The target is mitochondrial elongation factor Ts from Hemiselmis, possibly a single domain of it.

Target sequence: MHTGMGEGLGKVGVLVGLESETKDTDGLAQLGYSLAMHVAAAKPLYCNVADIPQEDEDREKNVFVQQAQESGKSKEIAEKMTAGRIKKWHEDVVLHEQVYLIGGDGKAKVAKVLEEASASLGSKVTLTGFARIKCGETNDEPKKED

Starting minibinder: SYYLNLLFIFPNGEVFFKMFKMELDKEQVAKLKNIIGTAKQNKDGSVTAILEIDDEKREFIFPPPQ

Folding the sequences together gives this model.
């Protein structure tokens, strides 16, 4: 997608799938709206950590290890620094690991928000998937096979 | 029960939101992940999107902002 148009100027569409047996459909819709707004703003690439292809995670890990070693750290220290960087990368690109942008204290992750919503709505709420489309972009949601 | 939450943000910043309740099994939920609206802006400023639900394509038209 070209960046000549601002992100808020193009067409942005978001789909968020939720599964629940709650009878509080007004509350569920409020949650769905807020989660969709979060996806629009936070631009996650994956729904869950498990959805990250191992190849992609290994590639990111190797980059972080090399960067730490170039700063003069031992291999053992570089690997510990890399673990922290991988966690931060997950928090950047994995929906359930992202800090929730819509209300709250600015620290709760989406996974925690879902847990709390499940309690307040009286039934488990599962975020089953999402999609985010901007004009001219392909859907890059990872497949979950097997 | 499964719910699809659809959100569109128009160029002027206006937002459309709708939640659909669907009686879907696990396989049908997986198909929703492959349906990304092919949103197109119409000449009157409205936006048309096509969603495929349960092998049926449904056209949704979102009015222009204001």
């Amino acid at each position: 997608m070209h960046t000549g148009m601002g992100e808020g100027l193009g067409k942005v569409g978001v789909l968020v799938g939720l599964e629940s047996e709650t009878k509080d459909t007004d509350g569920l819709a409020q949650l769905g709206y807020s989660l969709a707004m979060h996806v629009a703003a936070a631009k996650p690439l994956y729904c869950n950590v498990a959805d990250i292809p191992q190849e992609d995670e290994d590639r990111e890990k190797n980059v972080f290890v090399q960067q730490a070693q170039e700063s003069g750290k031992s291999k053992e220290i570089a690997e510990k620094m890399t673990a922290g960087r991988i966690k931060k990368w997950h928090e950047d690109v994995v929906l359930h690991e992202q800090v929730y942008l819509i209300g709250g204290d600015g620290k709760a992750k989406v996974a925690k928000v879902l847990e709390e919503a499940s309690a307040s709505l009286g039934s488990k709420v599962t975020l089953t998937g999402f999609a985010r489309i901007k004009c001219g972009e392909t859907n890059d949601e990872p497949k979950k096979e097997d | 029960s499964y719910y699809l939450n659809l959100l569109f943000i128009f160029p002027n910043g206006e937002v459309f939101f709708k939640m659909f309740k669907m009686e879907l099994d696990k396989e049908q939920v997986a198909k929703l992940k492959n349906i990304i609206g092919t949103a197109k802006q119409n000449k009157d400023g409205s936006v048309t999107a096509i969603l495929e639900i349960d092998d049926e394509k449904r056209e949704f038209i979102f009015p222009p902002p204001q």

All structures and binding effects here are computed, not measured, and may be mistaken.

## Step 1

L4R/M19V/V29E is predicted to impair binding severely. In the starting binder, L4 rests against target L15, M19 covers helix residues T25, L28 and A29, and V29 only grazes T128. The variant cannot be placed reliably. Adding charge at one hydrophobic contact while shortening another may be the cause, but the swaps cannot be separated.

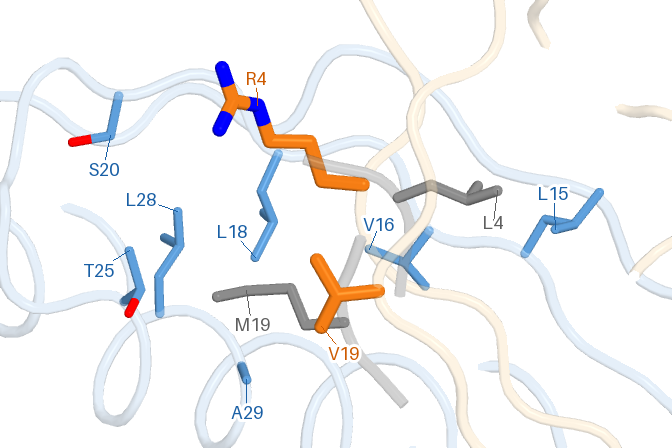
L4R and M19V near target L15, T25, L28 and A29, with old side chains gray, new ones orange and target residues blue. Throughout, dashed lines are the polar contacts of just the one model drawn; the discussion ignores those that don't recur across predictions.

## Step 2

Y2R/P11I is expected to reduce affinity. Binder Y2, in the first strand, lies against and hydrogen-bonds to target E19, while loop residue P11 brushes L9 and G10. Arginine could in principle pair with that glutamate, but the variant's position is too uncertain to show it.

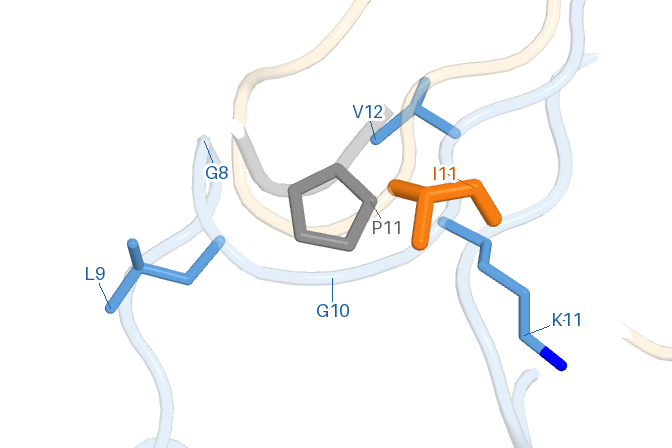
P11I, overlaid on the earlier pose, near target L9, G10 and K11.

## Step 3

K33L/G37P/Q41N leaves predicted binding about the same. Binder L33 now meets target G129 and P37 meets I133, while N41 only skims G8. The old residues hardly engaged the target, and these added contacts bring no net benefit, so the starting design stays.

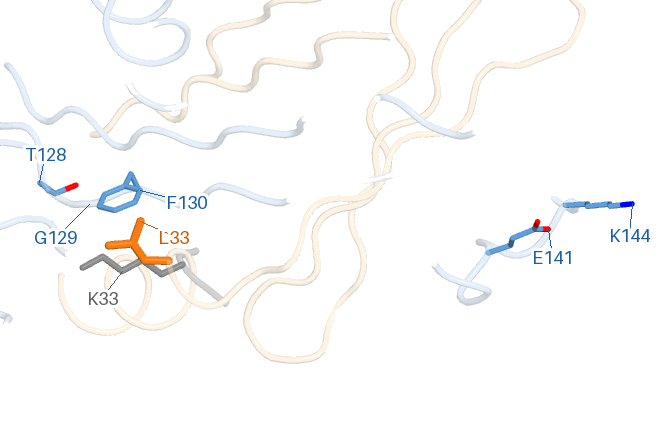
K33L near target T128, G129 and F130.

## Step 4

N5F/V15R/F17Y is predicted to boost binding. Binder F5 keeps the backbone hydrogen bond to target V16. It gives up asparagine's additional bond there, but its ring reaches L18 and L28 as well as V16 and G32, plausibly a better match for this greasy surface between strand and helix.

On the binder's second strand, R15 hydrogen-bonds to target Y33 and lies along M37, where valine only brushed Y33. Binder Y17 retains phenylalanine's helix contacts and adds hydrogen bonding to the backbone at A29 and Y33. The pose shifts, and binder Y2 trades its bond to E19 for one to T128. All three swaps enter the parent sequence, the design on which later steps build.

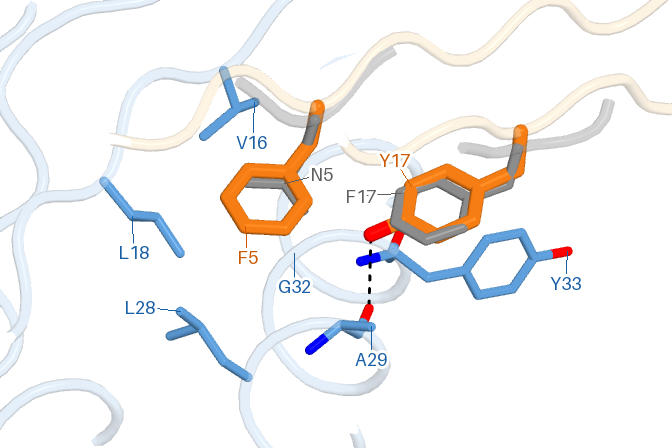
N5F and F17Y among target V16, L18, L28, A29, G32 and Y33.

## Step 5

With Y17I/M19N/I35M, the design is predicted to bind worse. Binder I17 touches only target Y33 and loses tyrosine's hydrogen bonds. N19 leaves A29 to bond with Y33, and M35 abandons isoleucine's contacts with target L15, G129, F130 and A131. Reduced coverage of both helix and sheet probably outweighs the new bond.

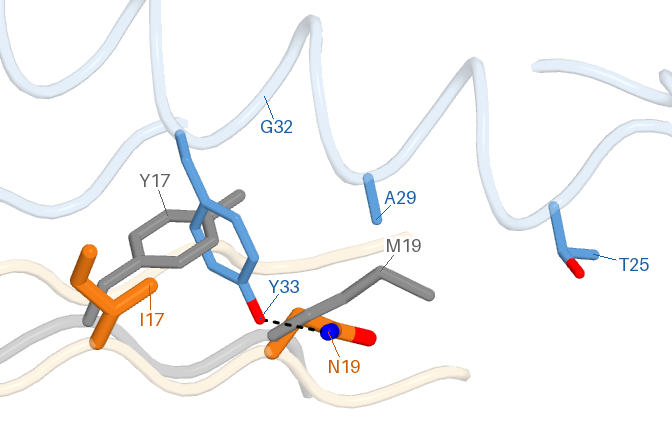
Y17I and M19N near target T25, A29, G32 and Y33.

## Step 6

S1D/F10L/A39Q is predicted to diminish binding. Binder D1 preserves serine's backbone bonds to target S20 and E21 but puts a negative charge near E21, a likely repulsion. Binder L10 and Q39 both contact target K11, with position 39 leaving I133. As the pose shifts, binder Y2 also loses its bond to T128.

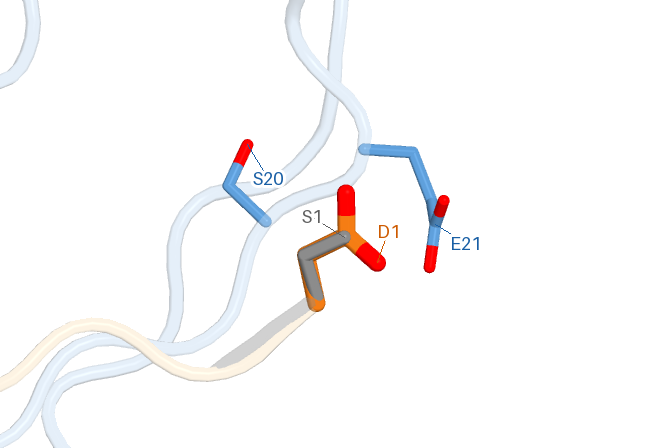
S1D beside target S20 and E21.

## Step 7

A large loss of affinity is expected for Y2N/F5Y, which has no dependable placement. In the parent sequence, Y2 spans target G17, L18, E19 and T128, and F5 sits among V16, L18, L28 and G32. Asparagine offers much less surface, and tyrosine may push a hydroxyl into hydrophobic surroundings. Either could be responsible.

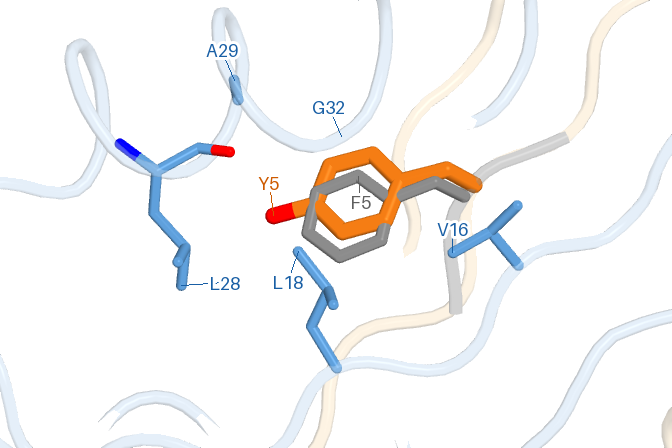
F5Y among target V16, L18, L28 and G32.

## Step 8

L6K/F8A/M19Y is predicted to impair binding. Binder K6 still contacts target L15, and Y19 still contacts A29. The clearest loss is at binder position 8, where phenylalanine covered G13, I133 and C135 and alanine scarcely reaches V12 and G13. Binder I35 also slips off L15, so thinner hydrophobic cover on the target's sheet is a reasonable explanation.

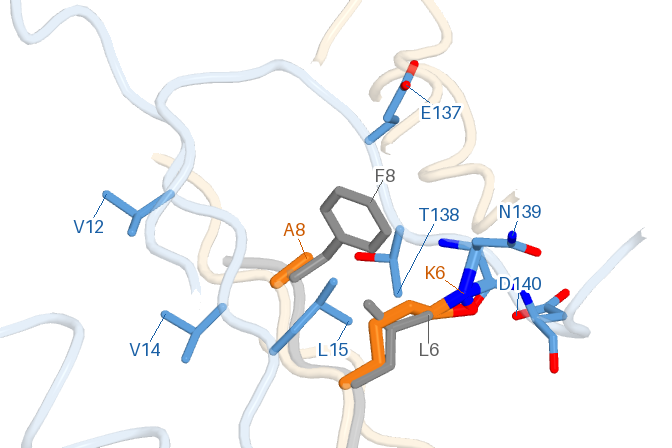
F8A and L6K near target V12, V14 and L15.

## Step 9

Y17F/A39I makes little difference to predicted affinity. Binder F17 stays against target G32 and Y33 but loses A29 and the hydroxyl's bonding. I39 extends alanine's contact with I133 to G13 and C135. A loss and a gain may cancel, or both may be minor. Neither swap is kept.

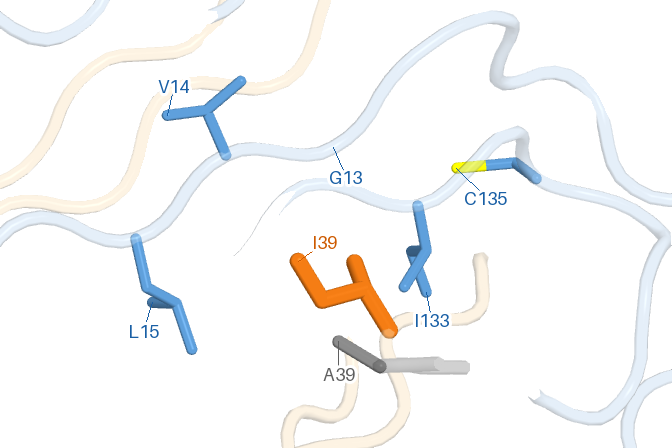
A39I near target G13, I133 and C135, with the old binder overlaid on the new pose.

## Step 10

N34G/F62M is expected to enhance affinity. Neither binder position, 34 in a loop or 62 in the last strand, touches the target consistently before or after. The pose shifts, however, and binder F5 moves from target V16, L18 and L28 toward helix residues A29, Y33 and A36. The effect may be indirect, as contacts at the swapped sites do not explain it. Both swaps join the parent sequence.

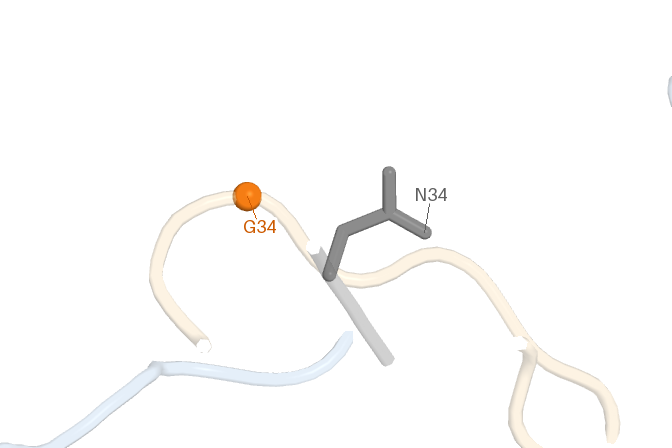
N34G, with the old binder overlaid on the new pose and no target residue close enough to draw.

## Step 11

The P11E/Y17F/M62F variant is predicted to bind worse. Binder E11 only grazes target K11, which proline rested against. F17 adds G32 to its contact with Y33, and position 62 still has no lasting contact. Binder F5 swings back toward V16, L18 and L28, losing Y33 and A36, and M19 leaves T25.

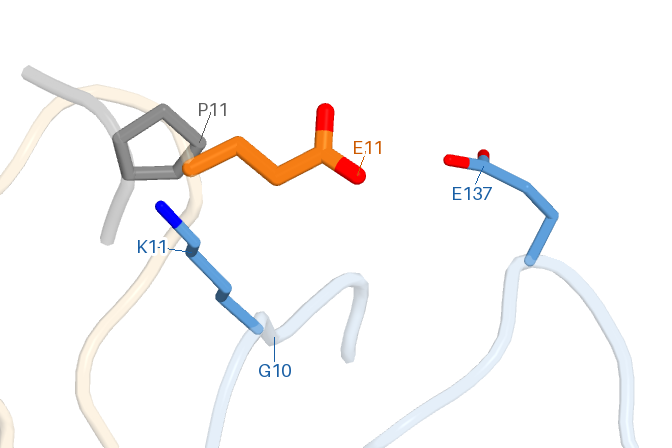
P11E near target G10 and K11.

## Step 12

P11E/Y17F is also expected to reduce affinity. Binder E11 has only fleeting contact with target E7, G8 and K11, F17 lies on G32 and Y33, and F5 retreats as before. With M62 retained, this shows that the predicted loss does not require the reversal at binder position 62.

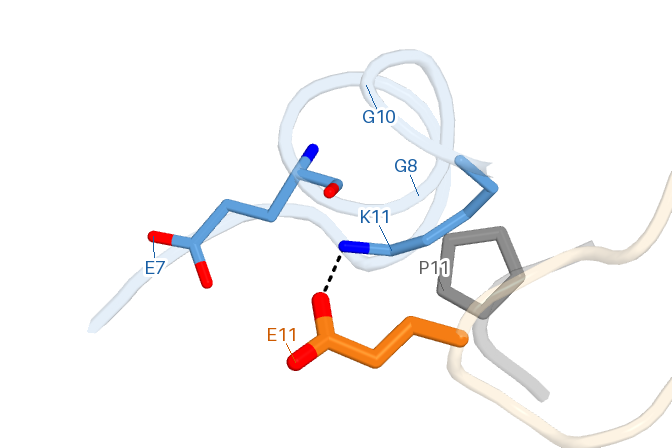
P11E near target E7, G8, G10 and K11.

## Step 13

R15V/Y17F/G37L is predicted to diminish binding. Binder V15 touches target Y33 but gives up arginine's hydrogen bond and its reach to M37. F17 again contacts G32 and Y33, while L37 finds no lasting partner. Binder F5 withdraws from A29, Y33 and A36. The recurrence of Y17F in these losses suggests that tyrosine suits this parent sequence, though it is never swapped alone.

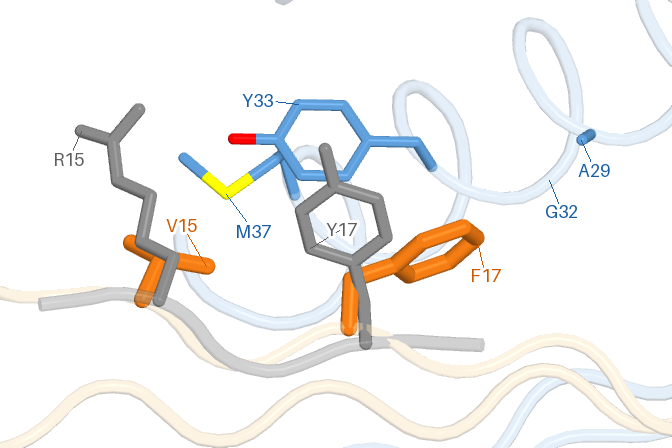
Y17F and R15V along target A29, G32, Y33 and M37.

## Step 14

For L6Q/G34S/L51I, the prediction is impaired binding. Binder Q6 maintains contact with target L15, though a polar amide is probably a poorer partner than leucine. S34 stays clear of the target, and I51 merely brushes L15. Binder L4 loses L15, and F5 returns toward V16, L18 and L28, so that movement can occur without Y17F.

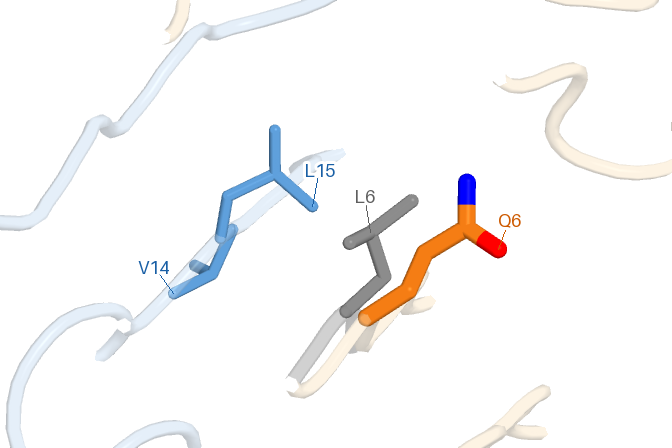
L6Q beside target V14 and L15.

## Step 15

Y3V/L7I/K33F is predicted to bind far worse, and its contacts cannot be read with confidence. Binder Y3 and L7 normally pair through their backbones with target L18 and V14, while their side chains reach the helix, Y3 at L28 and L7 at Y33, A36 and M37. Binder K33 only skims F130. Valine and isoleucine branch close to the backbone and may fit these helix-facing sites poorly.

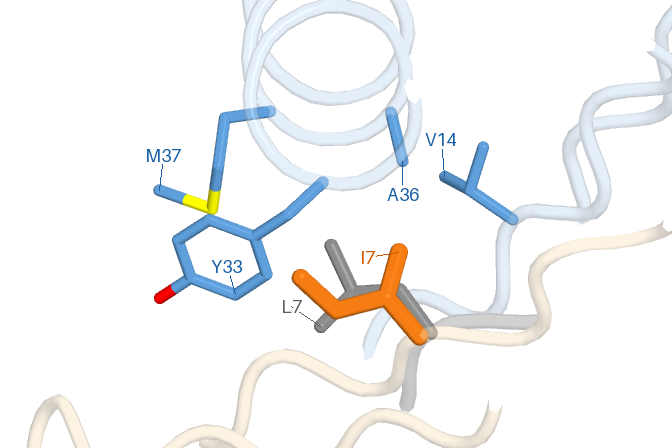
L7I near target V14, Y33, A36 and M37.

## Step 16

L7I/Y17D/K57I is expected to reduce affinity sharply, again without a trustworthy pose. Binder K57 had no regular target contact, but D17 replaces a ring against target Y33 with a small charged group. L7I has now appeared in two large predicted losses, which makes it suspect without isolating it.

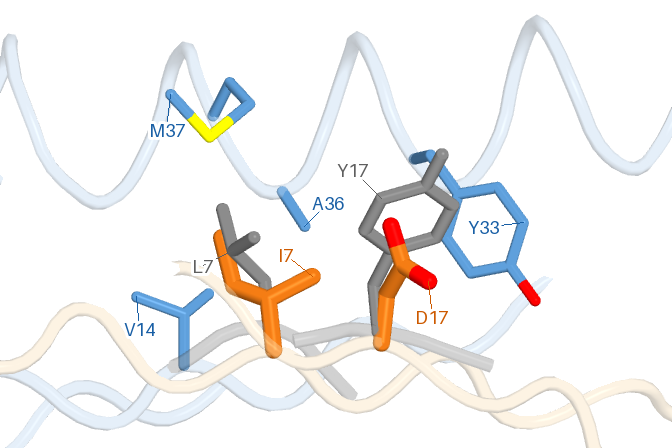
L7I and Y17D near target Y33, A36 and M37.

## Step 17

P11E/A30V/K33G is predicted to improve binding greatly. Binder E11 contacts target G10 in place of proline's K11, while V30 and G33 shed faint contacts with T128 and F130. The larger change lies elsewhere: the pose shifts, binder I53 settles against I133 and C135, and D54 hydrogen-bonds to the backbone of G136.

Glycine's flexibility may help the binder reseat, but no single swap can be credited. P11E also appeared in the losses of steps 11 and 12, so its company evidently matters. All three swaps pass into the parent sequence.

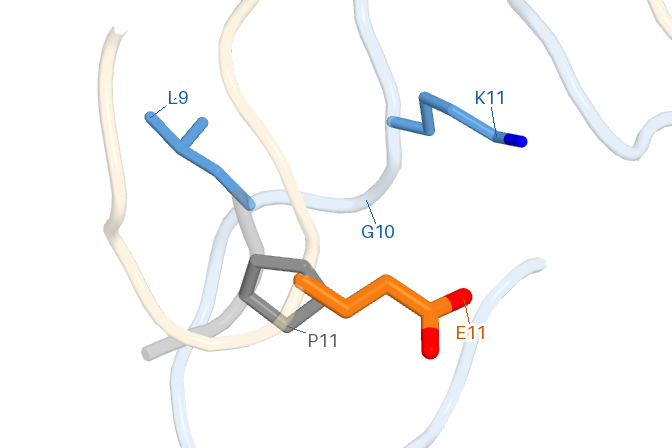
P11E beside target L9, G10 and K11.

## Step 18

Y2F/F5V/A49W is predicted to diminish binding greatly. Binder F2 stays against the target but cannot hydrogen-bond to T128. V5 keeps its backbone bond to V16, yet of the helix residues phenylalanine covered, it retains only G32. Binder W49 gains firmer contact with L15, while I53 loses I133 and D54 loses its bond to G136. The lost ring and hydrogen bonds probably outweigh the added bulk.

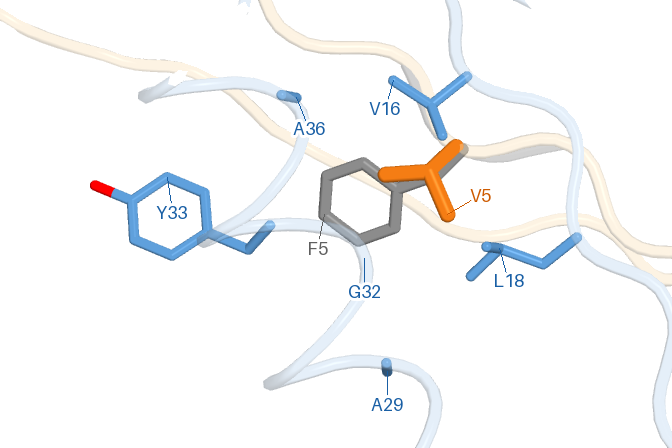
F5V near target V16, A29, G32, Y33 and A36.

## Final design

The best design comes from step 17 and is predicted to bind far better than the start. It carries N5F/P11E/V15R/F17Y/A30V/K33G/N34G/F62M.

Final sequence: SYYLFLLFIFENGERFYKMFKMELDKEQVVKLGGIIGTAKQNKDGSVTAILEIDDEKREFIMPPPQ

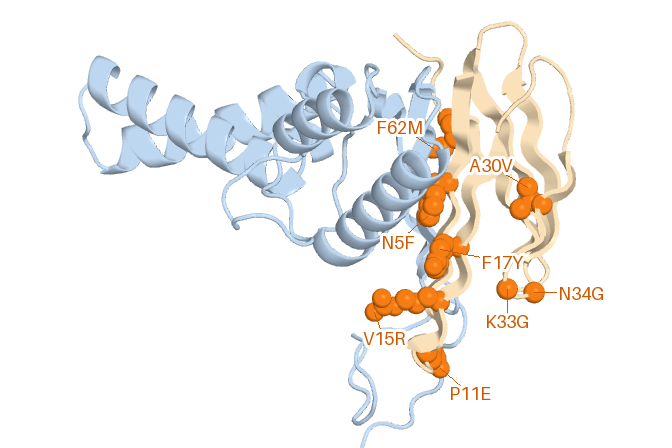
The final complex, with the target pale blue, the binder pale orange and side chains changed from the start as orange spheres.

The predictions favor a binder strand whose residues 1, 3, 5, 7 and 9 pair with the backbone of target S20, L18, V16, V14 and V12. Facing the target's helix from L28 to M37, they favor large, mostly hydrophobic side chains: binder Y3, F5, L7, I9 and M19, supported by Y17 and a hydrogen bond from R15 to target Y33.

On the target's sheet, they favor nonpolar cover from binder L4, L6, F8, I53, F60 and M62, over a surface that includes G13, L15, A131 and I133. Binder Y2 and D54 add hydrogen bonds to target T128 and G136.

Because swaps always come in groups, the cautions are inferences. The predictions argue against shrinking the binder's aromatic residues at 2, 3, 5, 8 and 17, putting polar or charged groups at 4 and 6, using tyrosine at 5 or isoleucine at 7, and placing an acid beside target E21.